# Tuning a minibinder against a phage tail protein

The target is a phage tail protein from Glutamicibacter, possibly a single domain of it.

Target sequence: MAIELPVLATPYPSMYPIYNLSQFLSPGIVTTATGGEFSVWGQITPNLVMVSLRVNPSAIANEATGNILEGLPDEFKPVVNTPDSALQGIFLMTDGRVWKRSYSETGWYLADRTEVSCMFTAPRRAA

Starting binder: DDDVSSEEEVREAFREALKGMSEDEIIELVQNWFRFASEIMGMDVSEDSMLDTIDFFLDIVNQ

This is the structural model for those sequences.
């Protein structure tokens, strides 16, 4: 699988490359000093797509919707819109976005609007 | 576009994606993801969350 994205060096072996996805940050979304070069990254396995991020999303108010990432390559587009593992109202979308829903009747909101960490484990389209 | 997928849609998509993986492969995959998230990303992830993810995937592949 040949993906033309920057590859991150990791401190332990990984069977599949880990890609830097920071070029896909939406306008106004910034990384945090803690995340460094691992602030936005992803991995593709034969079965799953993984996207992880640690960013400051304060440009998007809790009551608003908005994109955190956009323009992800097809290889990172899941078969279904997939919630982050912590169920924070942030989703990896089938159209190549990471998208925050509004604060709604479900009671979702970001308690800390200056730093959010998301991990997405999403089903990949069959080859 | 902004609609979230139902639990049933997500579960069925995972069933197709995980088809053919052994239980040992699934466990190792999830453990490595959570290790990376914790150690490299500095995420505050719990062992219970990791175990819940493993249980979810294993339930899907074992029917």
């Amino acid at each position: 699988m040949a993906i033309e994205l920057p590859v991150l060096a990791t401190p332990y072996p990984s069977m599949y490359p880990i890609y830097n996805l920071s070029q896909f940050l939406s306008p106004g979304i910034v990384t945090t000093a803690t995340g460094g070069e691992f602030s936005v990254w992803g991995q593709i396995t034969p079965n799953l797509v993984m996207v992880s991020l640690r960013v400051n999303p304060s440009a998007i108010a809790n009551e608003a919707t908005g994109n955190i990432l956009e323009g992800l390559p097809d290889e990172f587009k899941p078969v279904v819109n997939t919630p982050d593992s912590a169920l924070q109202g942030i989703f990896l979308m089938t159209d190549g976005r990471v998208w925050k829903r509004s604060y709604s009747e479900t009671g979702w909101y970001l308690a800390d609007r200056t730093e959010v960490s998301c991990m997405f484990t999403a089903p990949r389209r069959a080859a | 576009d902004d609609d979230v997928s139902s639990e049933e849609e997500v579960r069925e998509a995972f069933r197709e994606a995980l088809k053919g993986m052994s239980e040992d492969e699934i466990i190792e995959l999830v453990q490595n993801w959570f290790r990376f998230a914790s150690e490299i990303m500095g995420m505050d992830v719990s062992e219970d969350s990791m175990l819940d993810t493993i249980d979810f995937f294993l339930d899907i592949v074992n029917q």

All structures and outcomes here are computed, not measured in an assay.

## Trial 1: Ala17Glu + Glu39Asp + Gly42Thr

Binder Ala17 rested on target Pro123, its backbone hydrogen-bonded to Asn47. Glu39 grazed target Tyr12, and the Gly42 backbone bonded to target Arg54.

Against the baseline, here the starting design, predicted binding was inferior. No reliable pose emerged. Larger side chains at 17 or 42 may have crowded those close backbone approaches.

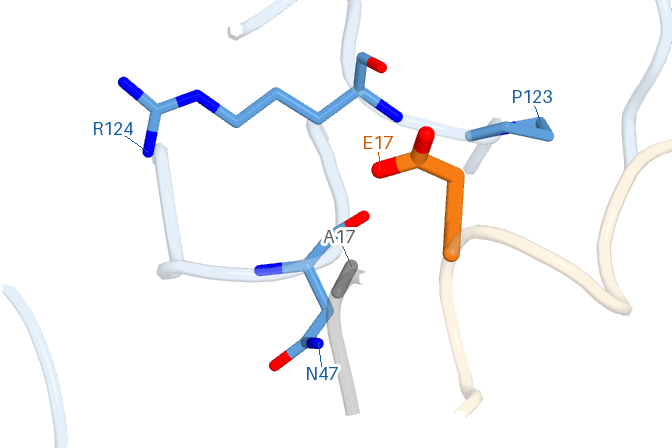
Ala17Glu near target Asn47, Pro123 and Arg124, with the old side chain gray, the new one orange and target residues blue. Here and below, any dashes link polar atoms that lie close in one sampled model; the description keeps to bonds found in a majority of the models.

## Trial 2: Asp2Gly + Leu29Phe + Phe36Trp

Binder Asp2 formed a salt bridge with target Arg97 and touched Trp99. In helix 2, Leu29 met target Leu48, and Phe36 lay against target Thr10, Tyr12, Phe38 and Trp41.

The variant was predicted to bind about the same. Phe29 added target Met50, and Trp36 traded target Phe38 for Pro11, so both sites apparently had room for large rings. The salt bridge vanished without evident cost.

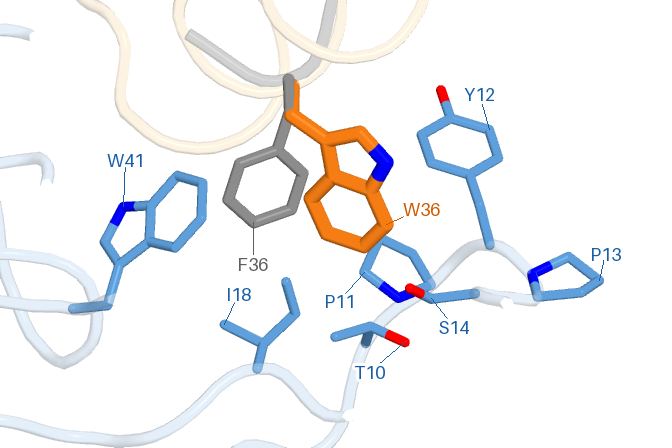
Phe36Trp among target Thr10, Pro11, Tyr12 and Trp41.

## Trial 3: Asp3Trp + Val10Ala + Phe14Leu

The backbone of binder Asp3 bonded to target Asn81. In helix 1, Val10 touched target Val80, while Phe14 covered target Leu48 and Thr121 through Pro123.

The computed effect on binding was flat. Leu14 kept only target Pro123 and Ala10 made little contact, but Trp3 reached target Met93 and Trp99, perhaps compensating.

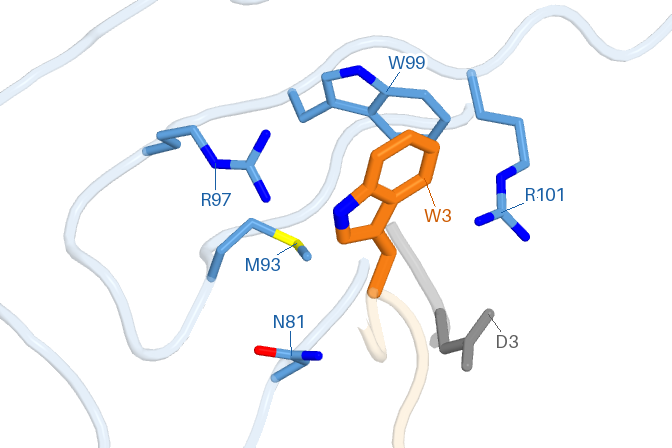
Asp3Trp near target Asn81, Met93 and Trp99.

## Trial 4: Phe14Tyr + Phe34Arg + Ile40Ala

Binder Phe14 occupied the target's Leu48–Pro123 patch, Phe34 leaned on target Met119, and Ile40 met target Pro11 and Phe38.

The modelled hold was essentially unchanged. Tyr14 kept target Ala122 and Pro123 and bonded to the Thr121 backbone, while Ala40 touched target Pro11 and Tyr12. Arg34 made no lasting contact, suggesting that the original ring there was dispensable.

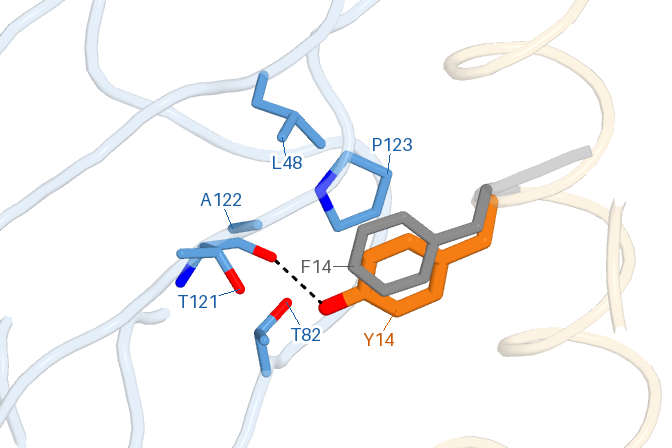
Phe14Tyr beside target Leu48, Thr121, Ala122 and Pro123.

## Trial 5: Ala13Glu + Trp33Phe + Phe34Met

Binder Ala13 sat against target Val79, Val80 and Pro123. Trp33 touched target Met50 and Thr121, and Phe34 target Met119.

Predicted binding was indistinguishable from the baseline's. Glu13 kept alanine's partners, Phe33 retained target Met50, and Met34 only brushed target Met119. Binder Val45 gained that methionine, possibly offsetting the loss.

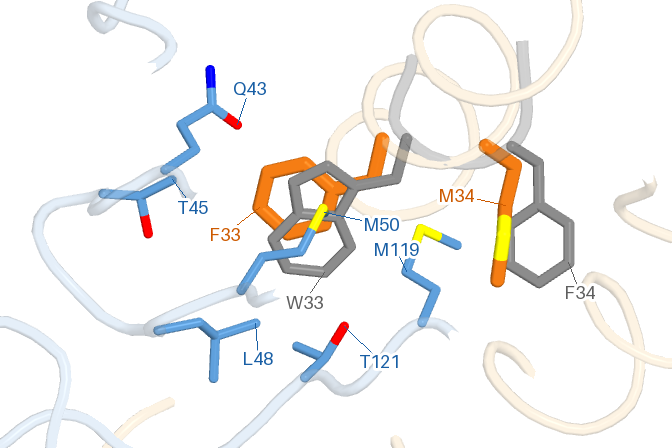
Trp33Phe and Phe34Met near target Met50, Met119 and Thr121.

## Trial 6: Ser5Met + Phe14Val + Met41Trp

Binder Ser5 bonded to the target Asn81 backbone, and Phe14 covered the Leu48–Pro123 patch. Met41 nestled among target Phe38, Trp41, Ser52 and Leu53, its backbone bonded to Arg54.

This variant was predicted to bind far worse, and had no trustworthy pose. A rigid indole may not fit where methionine flexed, though losing the serine hydroxyl or shrinking residue 14 could also have mattered.

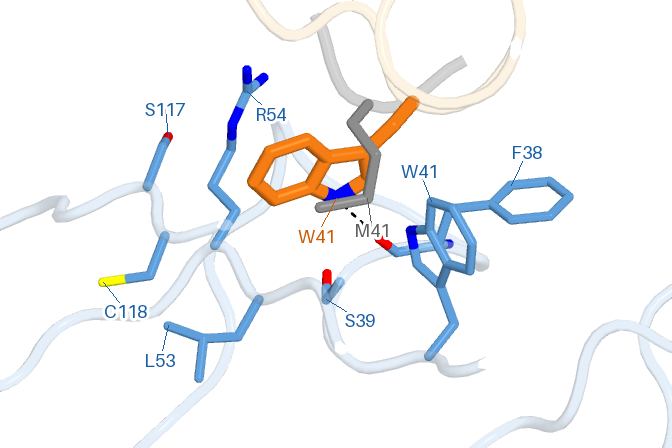
Met41Trp near target Phe38, Trp41, Leu53 and Arg54.

## Trial 7: Asp3Glu + Ala17Leu + Asn32Lys

Binder Asp3 and Ala17 made backbone bonds to target Asn81 and Asn47, respectively, and Asn32 skimmed target Tyr12.

The computed outcome was strongly negative, with no dependable pose. As in trial 1, Ala17 had been enlarged, hinting at limited room beside target Pro123, although Lys32 could not be excluded.

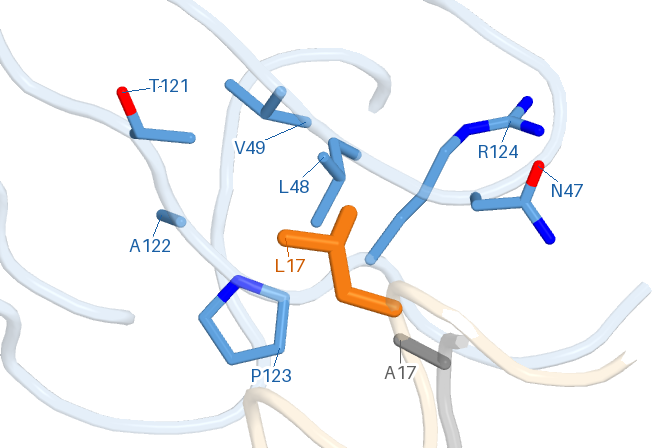
Ala17Leu, laid onto the earlier design's pose, near target Asn47, Leu48 and Pro123.

## Trial 8: Lys19Gln + Glu39Leu + Ile40Asn

Binder Lys19 and Glu39 lightly touched target Asn47 and Tyr12, respectively, while Ile40 met target Pro11 and Phe38.

The predicted grip stayed much the same. Gln19 and Leu39 made no steady contact, and binder Met41 lost its bond to target Arg54. Asn40 lay against target Pro11 and Tyr12, so this site apparently did not require a hydrophobe.

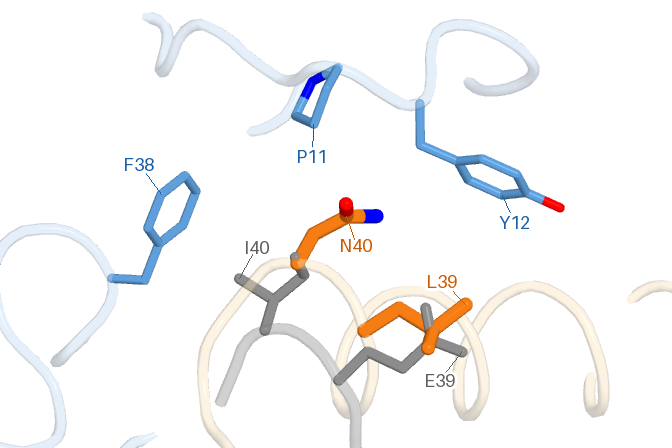
Ile40Asn and Glu39Leu near target Pro11, Tyr12 and Phe38.

## Trial 9: Asp1Ser + Val10Ile + Lys19Arg

Binder Asp1 had no stable partner, Val10 touched target Val80, and Lys19 grazed target Asn47.

Predicted binding was superior, and this variant became the baseline. Ser1 brushed target Trp99, Ile10 and Arg19 kept their predecessors' partners, and binder Phe36 lost target Tyr12. Isoleucine may have filled the space beside Val80 better, but the contacts offered no clear explanation.

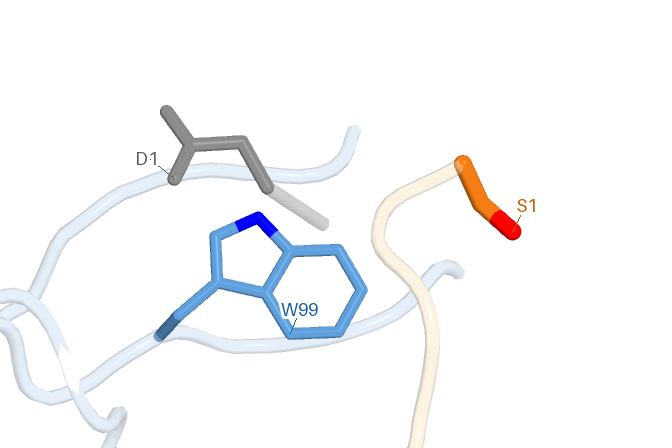
Asp1Ser near target Trp99, with the old binder laid onto the new pose.

## Trial 10: Val4His + Ala13Phe + Phe36Ile

Binder Val4 rested on target Phe91, and Ala13 on target Val79, Val80 and Pro123. Phe36 now met target Thr10, Ile18, Phe38 and Trp41.

The variant was predicted to bind worse, and its pose shifted. His4 left target Phe91, Phe13 met target Val79 and Gln88, and Ile36 touched target Ile18 and Gln43. Binder Ser5 and Ile10 lost target Asn81 and Val80. The bulky ring at 13 may have displaced helix 1, while residue 36 gave up its aromatic partners.

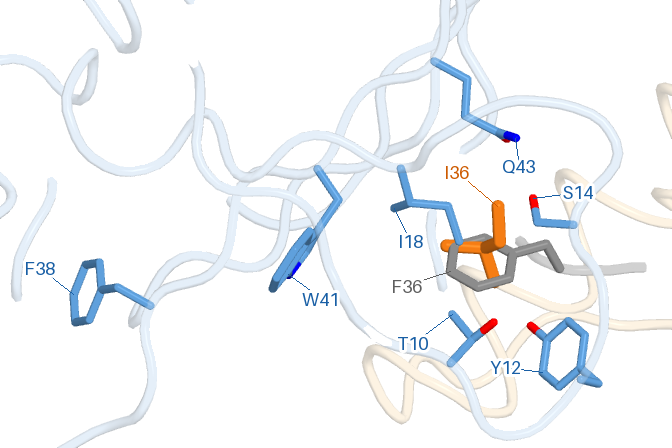
Phe36Ile near target Ile18, Phe38, Trp41 and Gln43.

## Trial 11: Asp2Asn + Asp3Glu + Ser49Gly

Binder Asp2 paired with target Arg97 and touched Trp99, Asp3 bonded to target Asn81, and Ser49 skimmed target Ser85.

Computed binding was flat. Asn2 and Gly49 had no steady partners, so the salt bridge again looked expendable. Glu3 kept its backbone bond, making it an unlikely cause of trial 7's result.

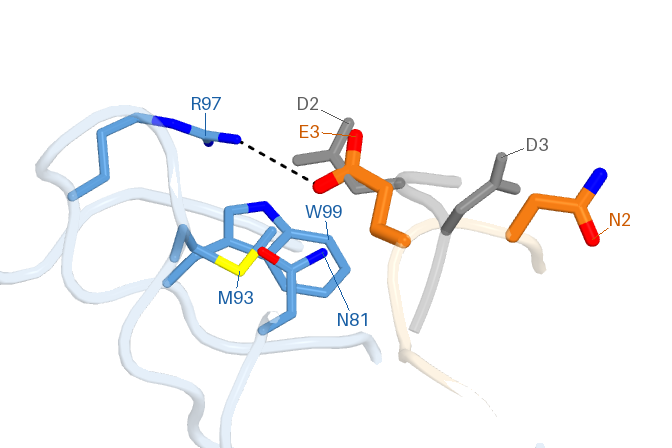
Asp3Glu and Asp2Asn near target Asn81, Arg97 and Trp99.

## Trial 12: Glu12Ala + Asn32Asp + Thr53Gln

Binder Glu12, Asn32 and Thr53, one in each helix, all lacked steady target contacts.

The modelled hold tightened greatly, and these mutations joined the baseline. Ala12 still had no partner, Asp32 grazed target Tyr12, and Gln53 brushed target Ser85 and Thr121.

The larger changes lay elsewhere. Binder Trp33 gained target Ile18 and a hydrogen bond to Ser52, and Leu29 moved from target Leu48 to Tyr16. Binder Ile10 and Phe36 lost target Val80 and Thr10. The mutations may have helped helix 2 seat better, but none could be credited individually.

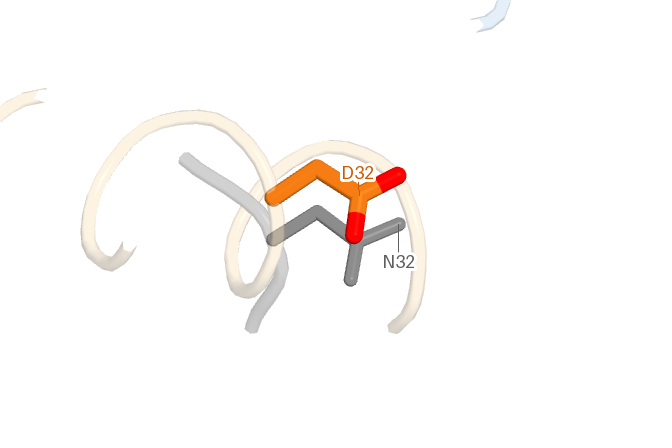
Asn32Asp, with no target residue close enough to be drawn.

## Trial 13: Trp33Ser + Ile40Glu + Met41Tyr

Binder Trp33 now lay among target Ile18, Trp41 through Gln43, Met50 through Ser52, and Met119. Ile40 touched target Tyr12, while Met41 met target Trp41, Ser52 and Leu53 and bonded to Arg54.

Predicted binding was far inferior to the baseline's. Ser33 bonded to target Gln43 but packed only against Met50. Tyr41 met just target Phe38, and Glu40 scarcely reached target Pro11. Emptying the tryptophan site and dislodging residue 41 probably both hurt.

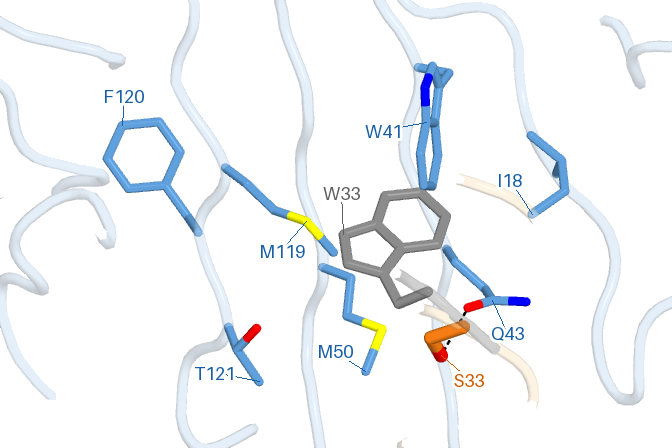
Trp33Ser near target Ile18, Trp41, Gln43, Met50 and Met119.

## Trial 14: Ala13Gly + Asp32Tyr + Phe36Ile

Binder Ala13 touched target Val79, Val80 and Pro123, and Asp32 grazed target Tyr12. Phe36 met target Leu8, Tyr12, Ile18 and Trp41, with a backbone bond to Tyr12.

This variant was predicted to bind worse. Tyr32 bonded to the target Tyr12 backbone and reached Ser14 and Ile18, but Gly13 made only faint contact and Ile36 kept just target Tyr12 and Trp41. Binder Trp33 slipped away from target Ile18 and Trp41. The new tyrosine contacts apparently did not repay these losses.

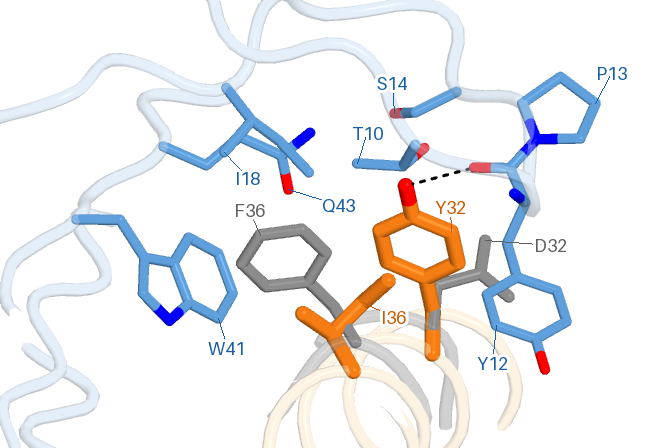
Phe36Ile and Asp32Tyr near target Tyr12, Ser14, Ile18 and Trp41.

## Trial 15: Glu28Gln + Ile40Gly + Gly42Ile

Binder Glu28 brushed target Met15, Ile40 touched target Tyr12, and the Gly42 backbone bonded to target Arg54.

The computed outcome was sharply negative. Ile42 kept the bond, but Gln28 lost contact and Gly40 nearly did. Binder Leu29 and Trp33 lost target Tyr16 and Ile18. Glycine may have weakened the end of helix 2, or branched isoleucine may have strained the following turn, as threonine might have in trial 1.

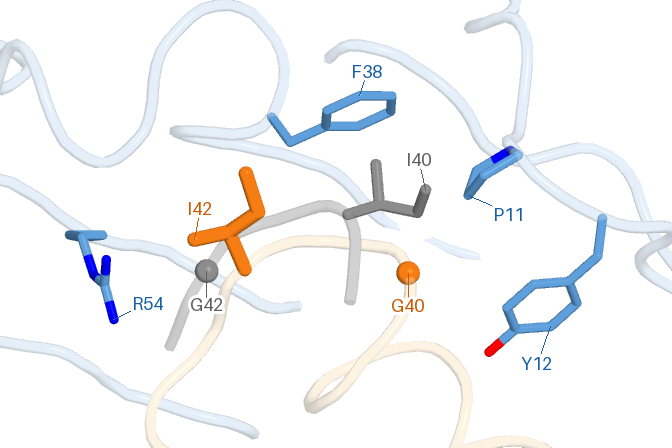
Gly42Ile and Ile40Gly near target Pro11, Tyr12, Phe38 and Arg54.

## Trial 16: Phe14Trp + Trp33Met + Met43Ile

Binder Phe14 covered the target's Leu48–Pro123 patch, Trp33 filled its broad site around target Met50, and Met43 lay on target Ser117 and Met119.

The predicted hold loosened greatly. Trp14 kept phenylalanine's partners, but Met33 retained only target Met50, and Ile43 merely grazed target Arg54. Lost packing at 33 and 43 seemed the likeliest cause.

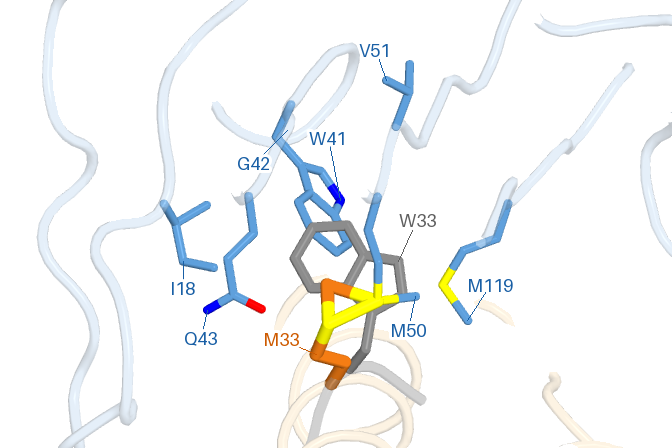
Trp33Met near target Ile18, Trp41, Met50 and Met119.

## The final design and what the target wants

The best design came from trial 12 and carried Asp1Ser + Val10Ile + Glu12Ala + Lys19Arg + Asn32Asp + Thr53Gln. It was predicted to bind far better than the start, with a confidently modelled interface.

Final binder: SDDVSSEEEIRAAFREALRGMSEDEIIELVQDWFRFASEIMGMDVSEDSMLDQIDFFLDIVNQ

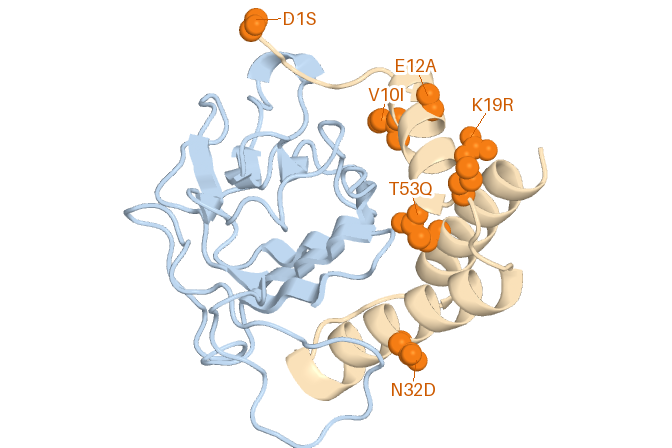
The whole final complex, with the target pale blue, the binder pale orange and side chains that differ from the start as orange spheres.

Because mutations always came in groups, preferences at single positions are inferences. The predictions favor a hydrophobic helix 2 face with aromatics at binder positions 33 and 36. Tryptophan at 33 spanned target Ile18, Trp41, Met50 and Ser52, although phenylalanine was tolerated in the starting design. At 36, phenylalanine or tryptophan suited the target's Tyr12 and Trp41 region. Beyond these, the predictions favor flexible methionines at 41 and 43, with glycine between them beside target Arg54.

On helix 1, they favor alanine at 17 against target Asn47 and Pro123, and a sizeable side chain at 14, where phenylalanine, tyrosine and leucine all served. Position 13 accepted alanine or glutamate. Binder positions 2, 3, 34 and 39 looked permissive, and 40 accepted alanine or asparagine.

The changes to avoid, all seen only in variants with weaker predicted binding, are larger residues at 17, phenylalanine or glycine at 13, non-aromatics at 33, isoleucine at 36, aromatics at 41 and branched residues at 42 or 43. Both predicted gains came from leaving this core intact and mutating its margins.